# Shaping a minibinder for a bacterial beta-propeller

The target, a bacterial beta-propeller fold lactonase family protein, poses a mixed chemical problem. An extended segment offers backbone groups that need hydrogen-bond partners, while the neighboring surface exposes aromatic and aliphatic side chains among polar ones. A binder has to cover the greasy parts without stranding polar groups away from water.

Target sequence: MASAPVSQRSNGATPFGFSFTPRGVLVVSEAFGGAPNGSAVSSYSLRDGQLTVRSGSVSTTQTAACWIVITKNGKFAYASNTGSNNISSYRVGSAGRLTLQEAVATPTGAGPIDMALNKNSRFLYVLNGGSDSLEVFRVDRGTGRLTPGTGVSGLPNGANGLVAR

Starting 72-residue minibinder: MSISDDDFILRHLRSAVYGAGGPYDFFDPEKQKAKVKELKEKYKNSPNKRIQLYLDAIEKAIDDDEIVILKN

Modelled complex:
């Protein structure tokens, strides 16, 4: 039933996390080997198994972008910068153009390595592997801005279904 | 948008491989390849043959900086 995976060379070095917008735009982080301040994010359209660059390697100005999540409305993407302990935000156009919105949308604890948005994209959960902490940020779905949230220590045991492992 | 079970499996395996060793080690292709070998052994007897197929694709992509996805 499953087809073989499609592979294609990344626009920038060290591609890591990815997500699709609702319209099918692929957004991929590029860690560039962990080079200081050297990570970026690319976007692509996918057609007939082929990726076409829409925005190529749009710099975070931050270090080691790893995970990518995209809001339900498709307008904002967040990249976890594992090497610089923060999150970058991007605006995503319907055709896939990326614009860096905030190089540091929020600081994080040490080593943010994984992220998830809840179903309505009002909360962003960030796992900091270096500090062994889980942070929650409120997402403004209209502007894409992140502010500190509540509930970091309040997650129920076994409730990771919303955090999407 | 529809996300298949196979898409979740591929994304999960990629995440495990690229995050191997935590924030300091996911930039080291040798540690990433070692994680692929570990996962191949862990899932050696899985009836889901797609796991090995996806791990092979991920392993090949490490040295060539390739994006690995499923269509759709």
């Amino acid at each position: 039933m499953a087809s073989a995976p499609v592979s294609q060379r990344s626009n920038g070095a060290t591609p890591f996390g990815f997500s699709f917008t609702p319209r099918g735009v692929l957004v991929v982080s590029e860690a560039f080997g962990g080079a200081p301040n050297g990570s970026a994010v690319s976007s692509y359209s996918l057609r007939d198994g082929q990726l076409t660059v829409r925005s190529g390697s749009v710099s975070t100005t931050q270090t080691a972008a790893c995970w990518i999540v995209i809001t339900k409305n498709g307008k904002f993407a967040y990249a976890s910068n594992t090497g610089s302990n923060n999150i970058s935000s991007y605006r995503v156009g319907s055709a896939g153009r990326l614009t860096l919105q905030e190089a540091v949308a929020t600081p994080t604890g040490a080593g943010p390595i994984d992220m998830a948005l809840n179903k309505n994209s009002r909360f962003l959960y960030v796992l900091n592997g270096g500090s062994d902490s889980l942070e929650v940020f409120r997402v403004d779905r209209g502007t894409g801005r992140l502010t500190p949230g509540t509930g970091v220590s309040g997650l129920p045991n076994g409730a990771n279904g919303l955090v999407a492992r | 948008m529809s996300i298949s079970d196979d898409d979740f499996i591929l994304r999960h395996l990629r995440s495990a491989v690229y995050g191997a060793g935590g924030p300091y080690d996911f930039f080291d292709p040798e540690k990433q390849k070692a994680k692929v070998k570990e996962l191949k052994e862990k899932y050696k007897n899985s009836p889901n043959k797609r796991i090995q197929l996806y791990l092979d694709a991920i392993e090949k992509a490490i040295d060539d900086d390739e994006i690995v996805i499923l269509k759709n």

Every structure and binding effect here is a computational judgment from a modelled interface, and nothing is measured.

Target residues are always labelled as such, and all others are the binder's. In the starting model, strand residues I67 and I69 pair with the backbone of target Q8 and V6. Helix 1 lies across target F16, F18 and W67, while helix 3 meets target P5. Each mutant is compared with the parent sequence, meaning the best design so far.

## S15N/L53E

S15N/L53E is expected to enhance affinity. In helix 1, N15 keeps the serine's contact with target W67, and its amide offers more reach and hydrogen-bonding capacity. In helix 3, E53 stays against target P5 but gives up target A4. Nearby, R14 and Y18 pick up contacts with target P15. Either substitution could be responsible, and both carry forward.

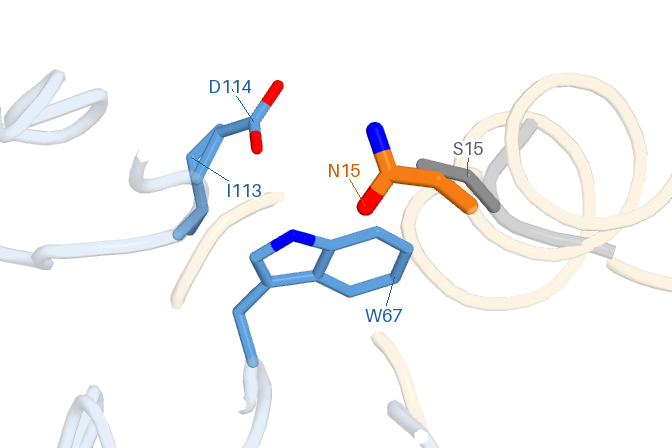
S15N near target W67, I113 and D114, with the old side chain gray, the new one orange and target residues blue. The close-ups each come from a single predicted structure, whose polar contacts are dashed; some don't hold up in repeat predictions, and the text doesn't count them.

## L10Q/R14A

Predicted binding is stronger with L10Q/R14A, which becomes the parent sequence. Q10 rests on target F18, which the leucine only grazed. A14 loses the arginine's hydrogen bonds to the backbone of target P15 and F16, along with most of its packing. Elsewhere, I69 gains contact with target F18 and F20, and R50 bonds to the backbone of target S3. Removing a bulky residue from helix 1 may let the binder settle differently, though neither substitution is tested alone.

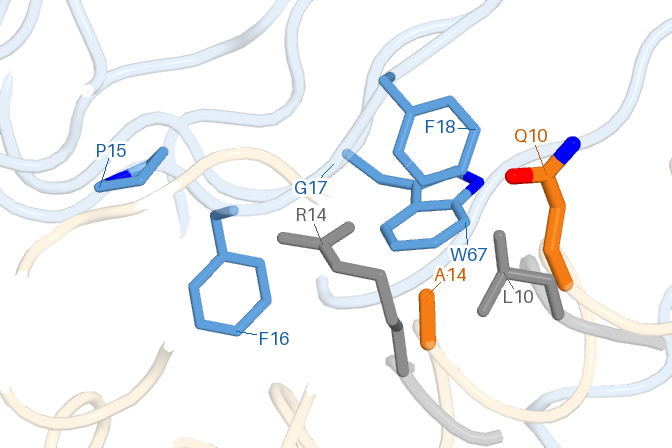
R14A and L10Q beside target P15, F16, F18 and W67.

## Y18L/F26I

Y18L/F26I ranks about the same, so the parent sequence stays. L18 in helix 1 still touches target F16, and loop residue I26 still meets target A64 and T82. F27 loses target A31 and G34, while K71 gains target F20. Aliphatic side chains appear able to replace these rings in this background.

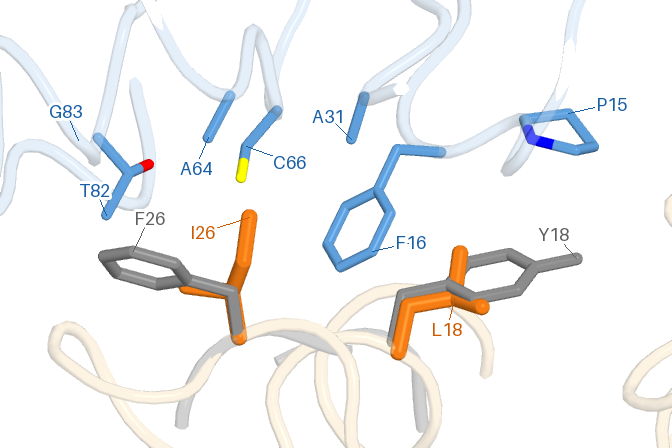
F26I and Y18L with target F16, A64 and T82.

## R11M/K71R

Computed binding goes down with R11M/K71R, and the pair is dropped. M11 preserves helix 1's packing against target F18 but cannot make the arginine's hydrogen bond to target S19. In the tail, R71 touches target V6 and G49 just as lysine did, so the missing bond is the likelier cause.

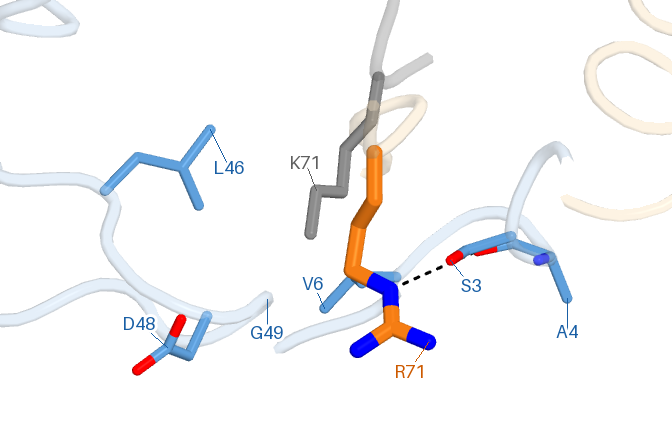
K71R near target V6, L46 and G49.

## S2I/H12Y/Q32K

S2I/H12Y/Q32K leaves predicted binding essentially unchanged and is not kept. Positions 2 and 12 have no lasting target contact before or after. Position 32, in helix 2, merely trades a glancing contact with target F16 for one with target T14.

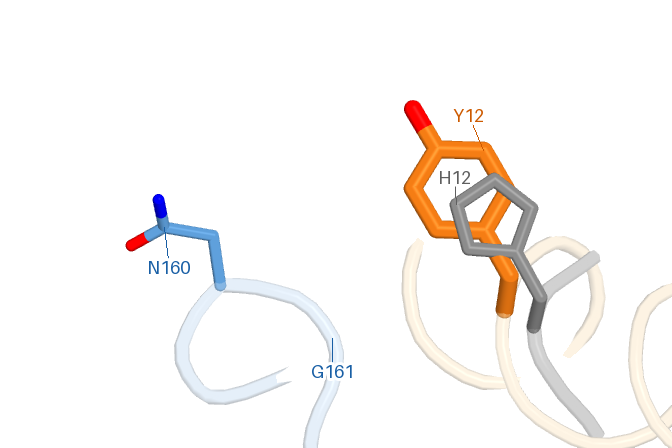
H12Y with target N160 and G161.

## Y18R/I67L

The Y18R/I67L mutant ranks worse and is set aside. R18 still lies on target F16. L67 retains the strand pairing and the isoleucine's neighbors, even adding target P15. The contacts do not explain the decline, though a charge beside the phenyl ring or the loss of a strand-favoring beta-branched residue could contribute.

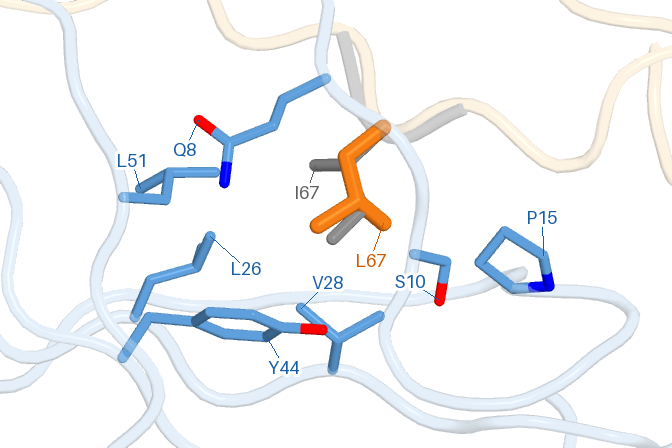
I67L among target Q8, P15, V28, Y44 and L51.

## N15A/D65L

N15A/D65L is expected to reduce affinity sharply and is discarded. The binder can no longer be placed reliably. In the parent sequence, N15 touches target W67, D114 and N160, while loop residue D65 bonds to the backbone of target S10 and T14. Leucine has no side-chain hydrogen-bonding group, so it may undo an anchor just before the strand.

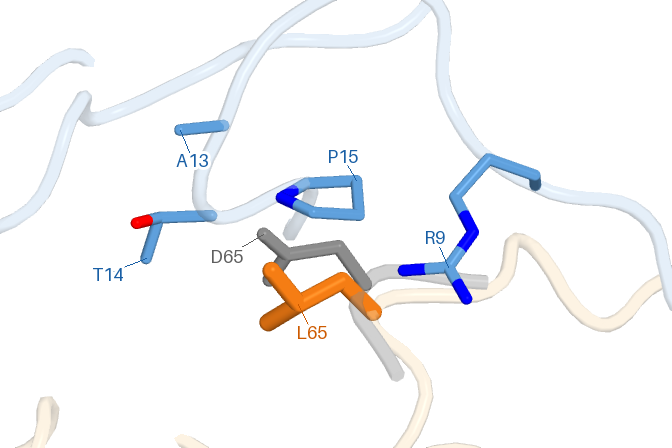
D65L beside target R9, A13, T14 and P15.

## I67Y/K71N

Predicted binding is far weaker for I67Y/K71N, which yields no dependable pose and is not kept. I67 normally sits among target V28, Y44 and L51, and K71 lies against target V6 and G49. A tyrosine may be too large for that hydrophobic pocket, disturbing the adjoining backbone pairing.

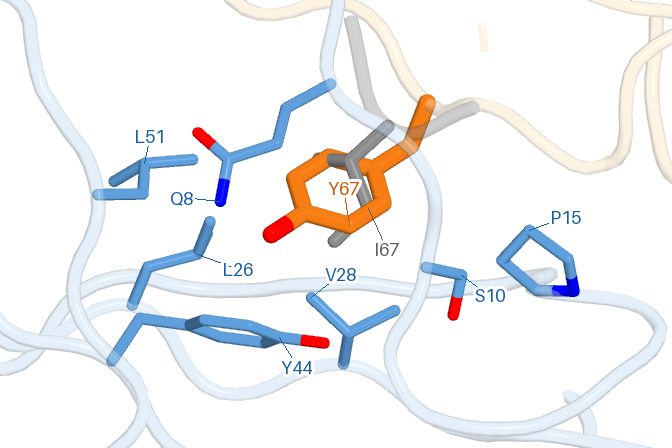
I67Y with target V28, Y44 and L51.

## Q10I/N15H

Q10I/N15H ranks worse, leaving the parent sequence in place. I10 loses the glutamine's contact with target F18. H15 forms hydrogen bonds to target W67 and D114 but no longer touches target N160. The new bonds may fail to repay the lost packing, a reminder that polar groups must shed water to make them.

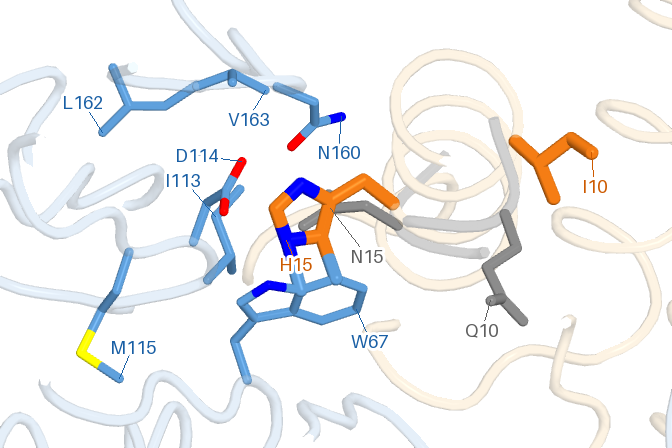
N15H and Q10I with target W67, D114 and N160.

## Q10N/N15A/A57E

With Q10N/N15A/A57E, computed binding goes down and nothing carries forward. N10 still meets target F18, and E57 in helix 3 still meets target P5. A15 keeps target W67 but loses target D114 and N160, a plausible source of the penalty. Because N15A retains a pose here, D65L looks like the larger problem in N15A/D65L.

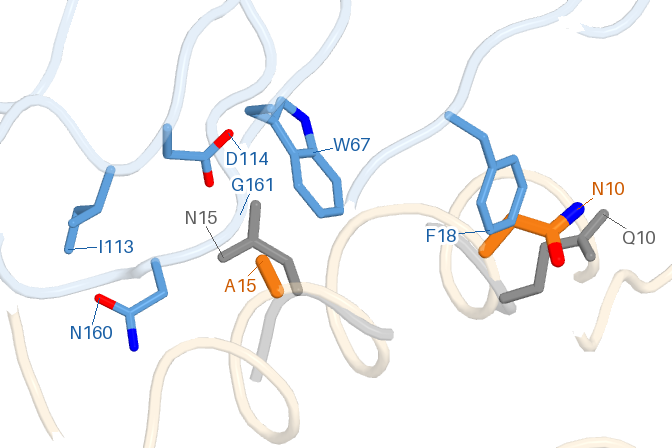
N15A and Q10N near target F18, W67, D114 and N160.

## H12Y/S46D

H12Y/S46D is expected to enhance affinity, and both substitutions join the parent sequence. Neither helix position 12 nor loop position 46 holds a steady target contact before or after, so the interface offers no explanation. H12Y also appeared in a neutral mutant, but its different partners there prevent crediting S46D alone.

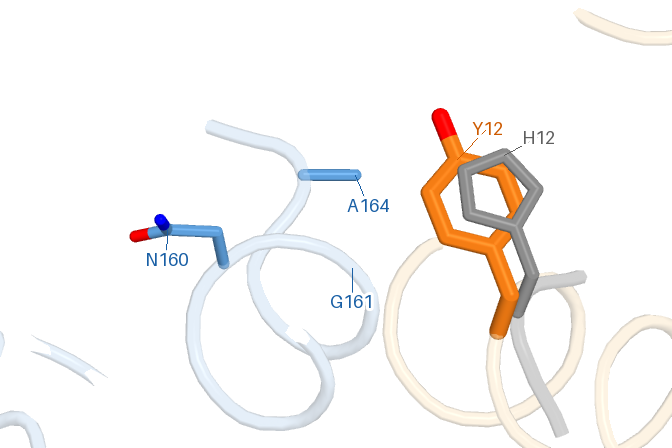
H12Y with target N160, G161 and A164.

## Y54P/I67R

Y54P/I67R ranks far worse and is rejected, with no trustworthy placement of the binder. Y54 only brushes target F18, but proline could disrupt helix 3. Arginine at 67 would bring a long, charged side chain into the pocket lined by target V28, Y44 and L51. Either might suffice.

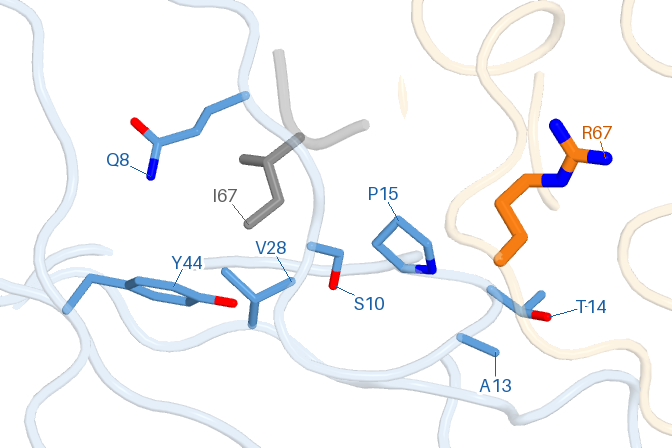
I67R laid onto the earlier design's pose, near target S10, P15, V28 and Y44.

## N15S/I67Y

Computed binding falls steeply for N15S/I67Y, so the parent sequence stands. The pose is again uncertain. N15 had been touching target W67 and D114 and bonding to the backbone of target I113. Since the starting design docks with serine there, suspicion falls mainly on the bulky tyrosine at 67.

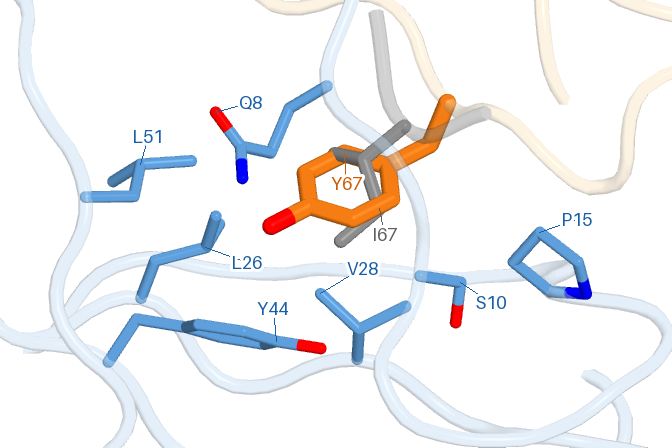
I67Y among target Q8, V28, Y44 and L51.

## S4G/K71S

S4G/K71S makes no appreciable difference to predicted binding and is not adopted. Position 4 stays off the interface. S71 keeps a backbone hydrogen bond to target S3 while losing the lysine's packing against target F20 and L46, suggesting that this long side chain is dispensable.

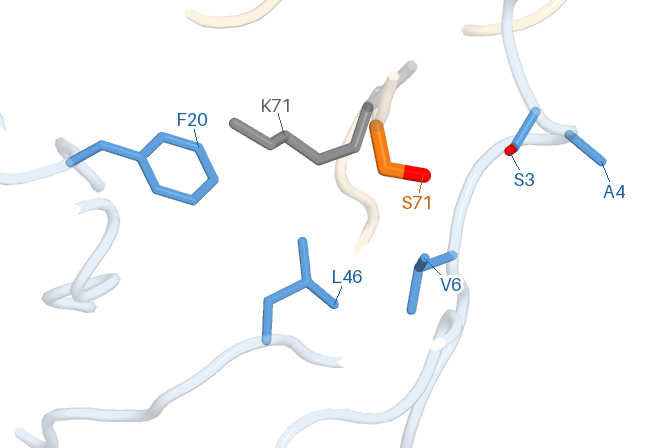
K71S near target S3, F20 and L46.

## G19I/V68I/L70A

Much weaker binding is predicted for G19I/V68I/L70A, which lacks a reliable pose and is dropped. G19 lies just within reach of target F16, so isoleucine could crowd helix 1. V68 only skims the target, whereas L70 covers target P5 with a side chain that alanine largely removes. These effects cannot be separated.

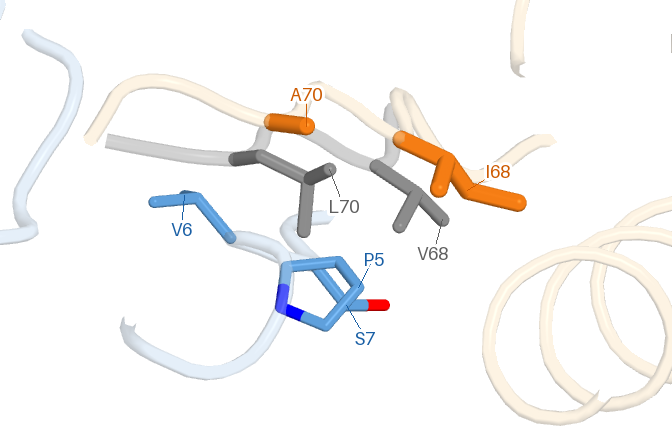
V68I and L70A alongside target P5, V6 and S7.

## F27Y/E53S

F27Y/E53S is expected to reduce affinity and is not retained. Loop residue F27 nestles among target T14, F16, A31, G33, G34 and A64, but Y27 keeps only target T14 and G33. S53 rests on target P5, which E53 now only grazes, and D64 loses its backbone bond to target R9. The added hydroxyl may fit poorly in the ring's largely nonpolar niche.

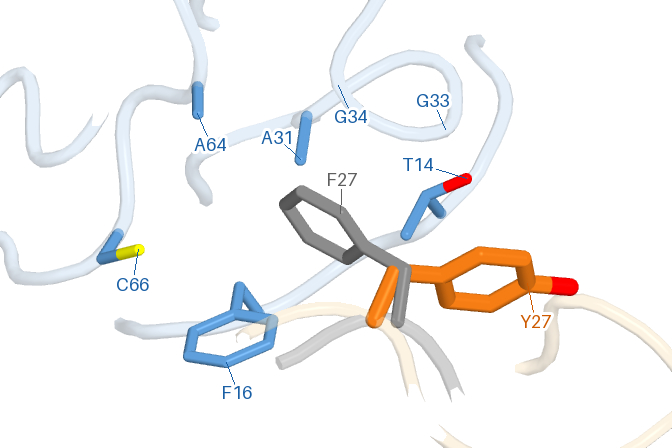
F27Y among target T14, F16, A31, G33 and G34.

## D64T/E66T/K71S

D64T/E66T/K71S ranks better and becomes the parent sequence. T64 loses the backbone bond to target R9, and S71 retains only faint contacts. On the strand, however, T66 touches target S7 as well as target Q8, and I69 gains target V6 and L46. Threonine's preference for strands may improve the pairing, although no mutant isolates it.

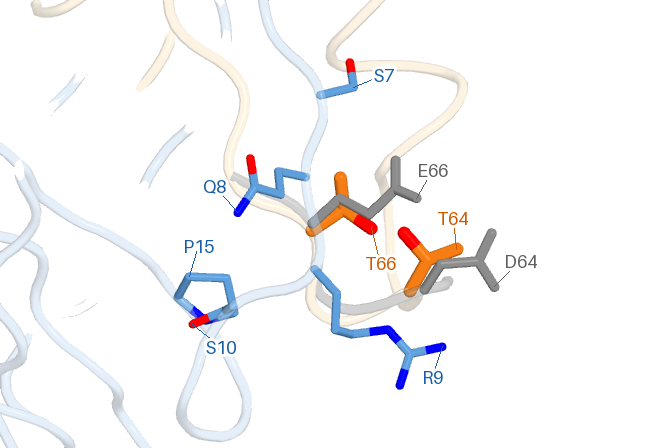
E66T and D64T beside target S7, Q8 and R9.

## N15Q/Y18D/G19S

Predicted binding is weaker with N15Q/Y18D/G19S, and it is set aside. Q15 still touches target W67 and D114 but lacks the bond to the backbone of target I113, perhaps because its amide extends too far. D18 puts a carboxylate against target F16, a poor chemical match, and S19 makes no lasting contact.

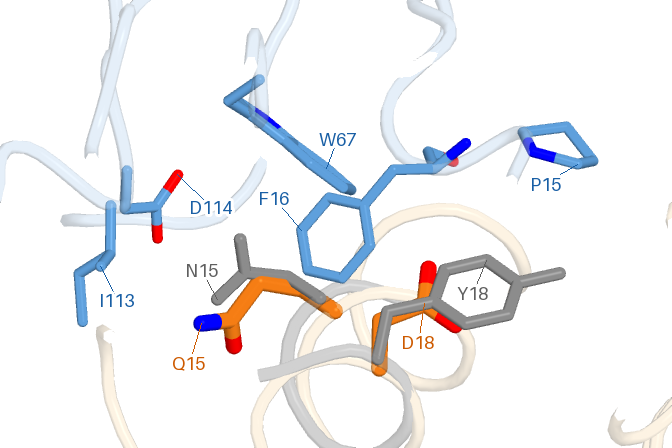
N15Q and Y18D with target F16, W67, I113 and D114.

## Y18L/F26I on the updated parent sequence

This time Y18L/F26I ranks worse and is not kept. L18 retains target F16, while I26 keeps target T82 and adds target F16. Y24 gains a bond to the backbone of target G130, but F27 loses target A31, G33 and G34. That somewhat wider loss around F27 may explain why a previously neutral pair now carries a cost.

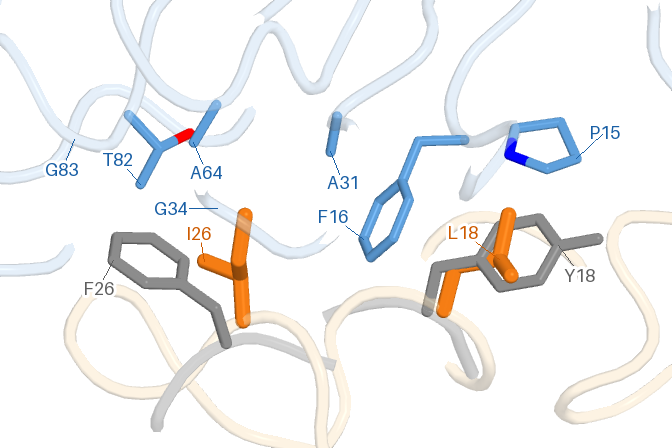
F26I and Y18L near target F16, A31, G34 and T82.

## The resulting design

The best design comes from the D64T/E66T/K71S mutant and also carries L10Q/H12Y/R14A/S15N/S46D/L53E. It ranks far better than the start, and its interface is predicted with confidence.

Final sequence: MSISDDDFIQRYLANAVYGAGGPYDFFDPEKQKAKVKELKEKYKNDPNKRIQEYLDAIEKAIDTDTIVILSN

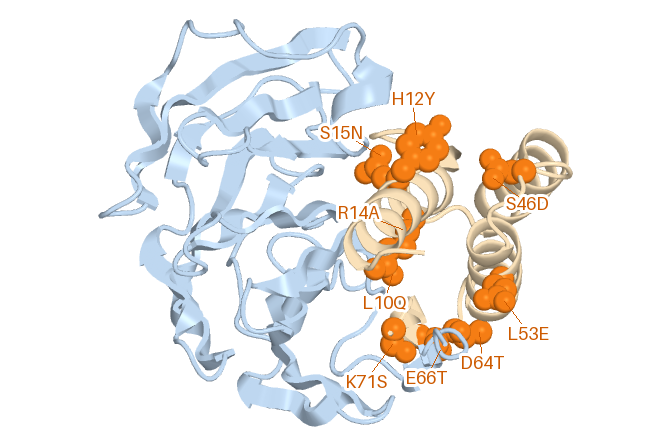
The whole final complex, with the target pale blue, the binder pale orange and side chains that differ from the start as orange spheres.

## What this target wants from a binder

The predictions favor a strand paired with target V6 and Q8. Isoleucine at 67 fits against target V28, Y44 and L51, while I69 covers target F18, F20, L26 and L46. Leading into them, D65 supplies hydrogen bonds to the target backbone, and threonine suits position 66.

On helix 1, the favored pattern is Q10 and a small A14 against target F18, R11 bonding to target S19, and Y18 over target F16. Asparagine at 15 appears to have the length needed to touch target W67 while bonding to target I113. In the following loop, phenylalanine is preferred at 27, beside target A31, G33 and G34.

The predictions argue against bulky or charged residues at 67, leucine at 65, charge at 18, a hydroxyl on the ring at 27, proline in helix 3 and the G19I/V68I/L70A combination. All of these lessons are inferred from substitutions made together, and a change tolerated in one background can lower computed binding in another.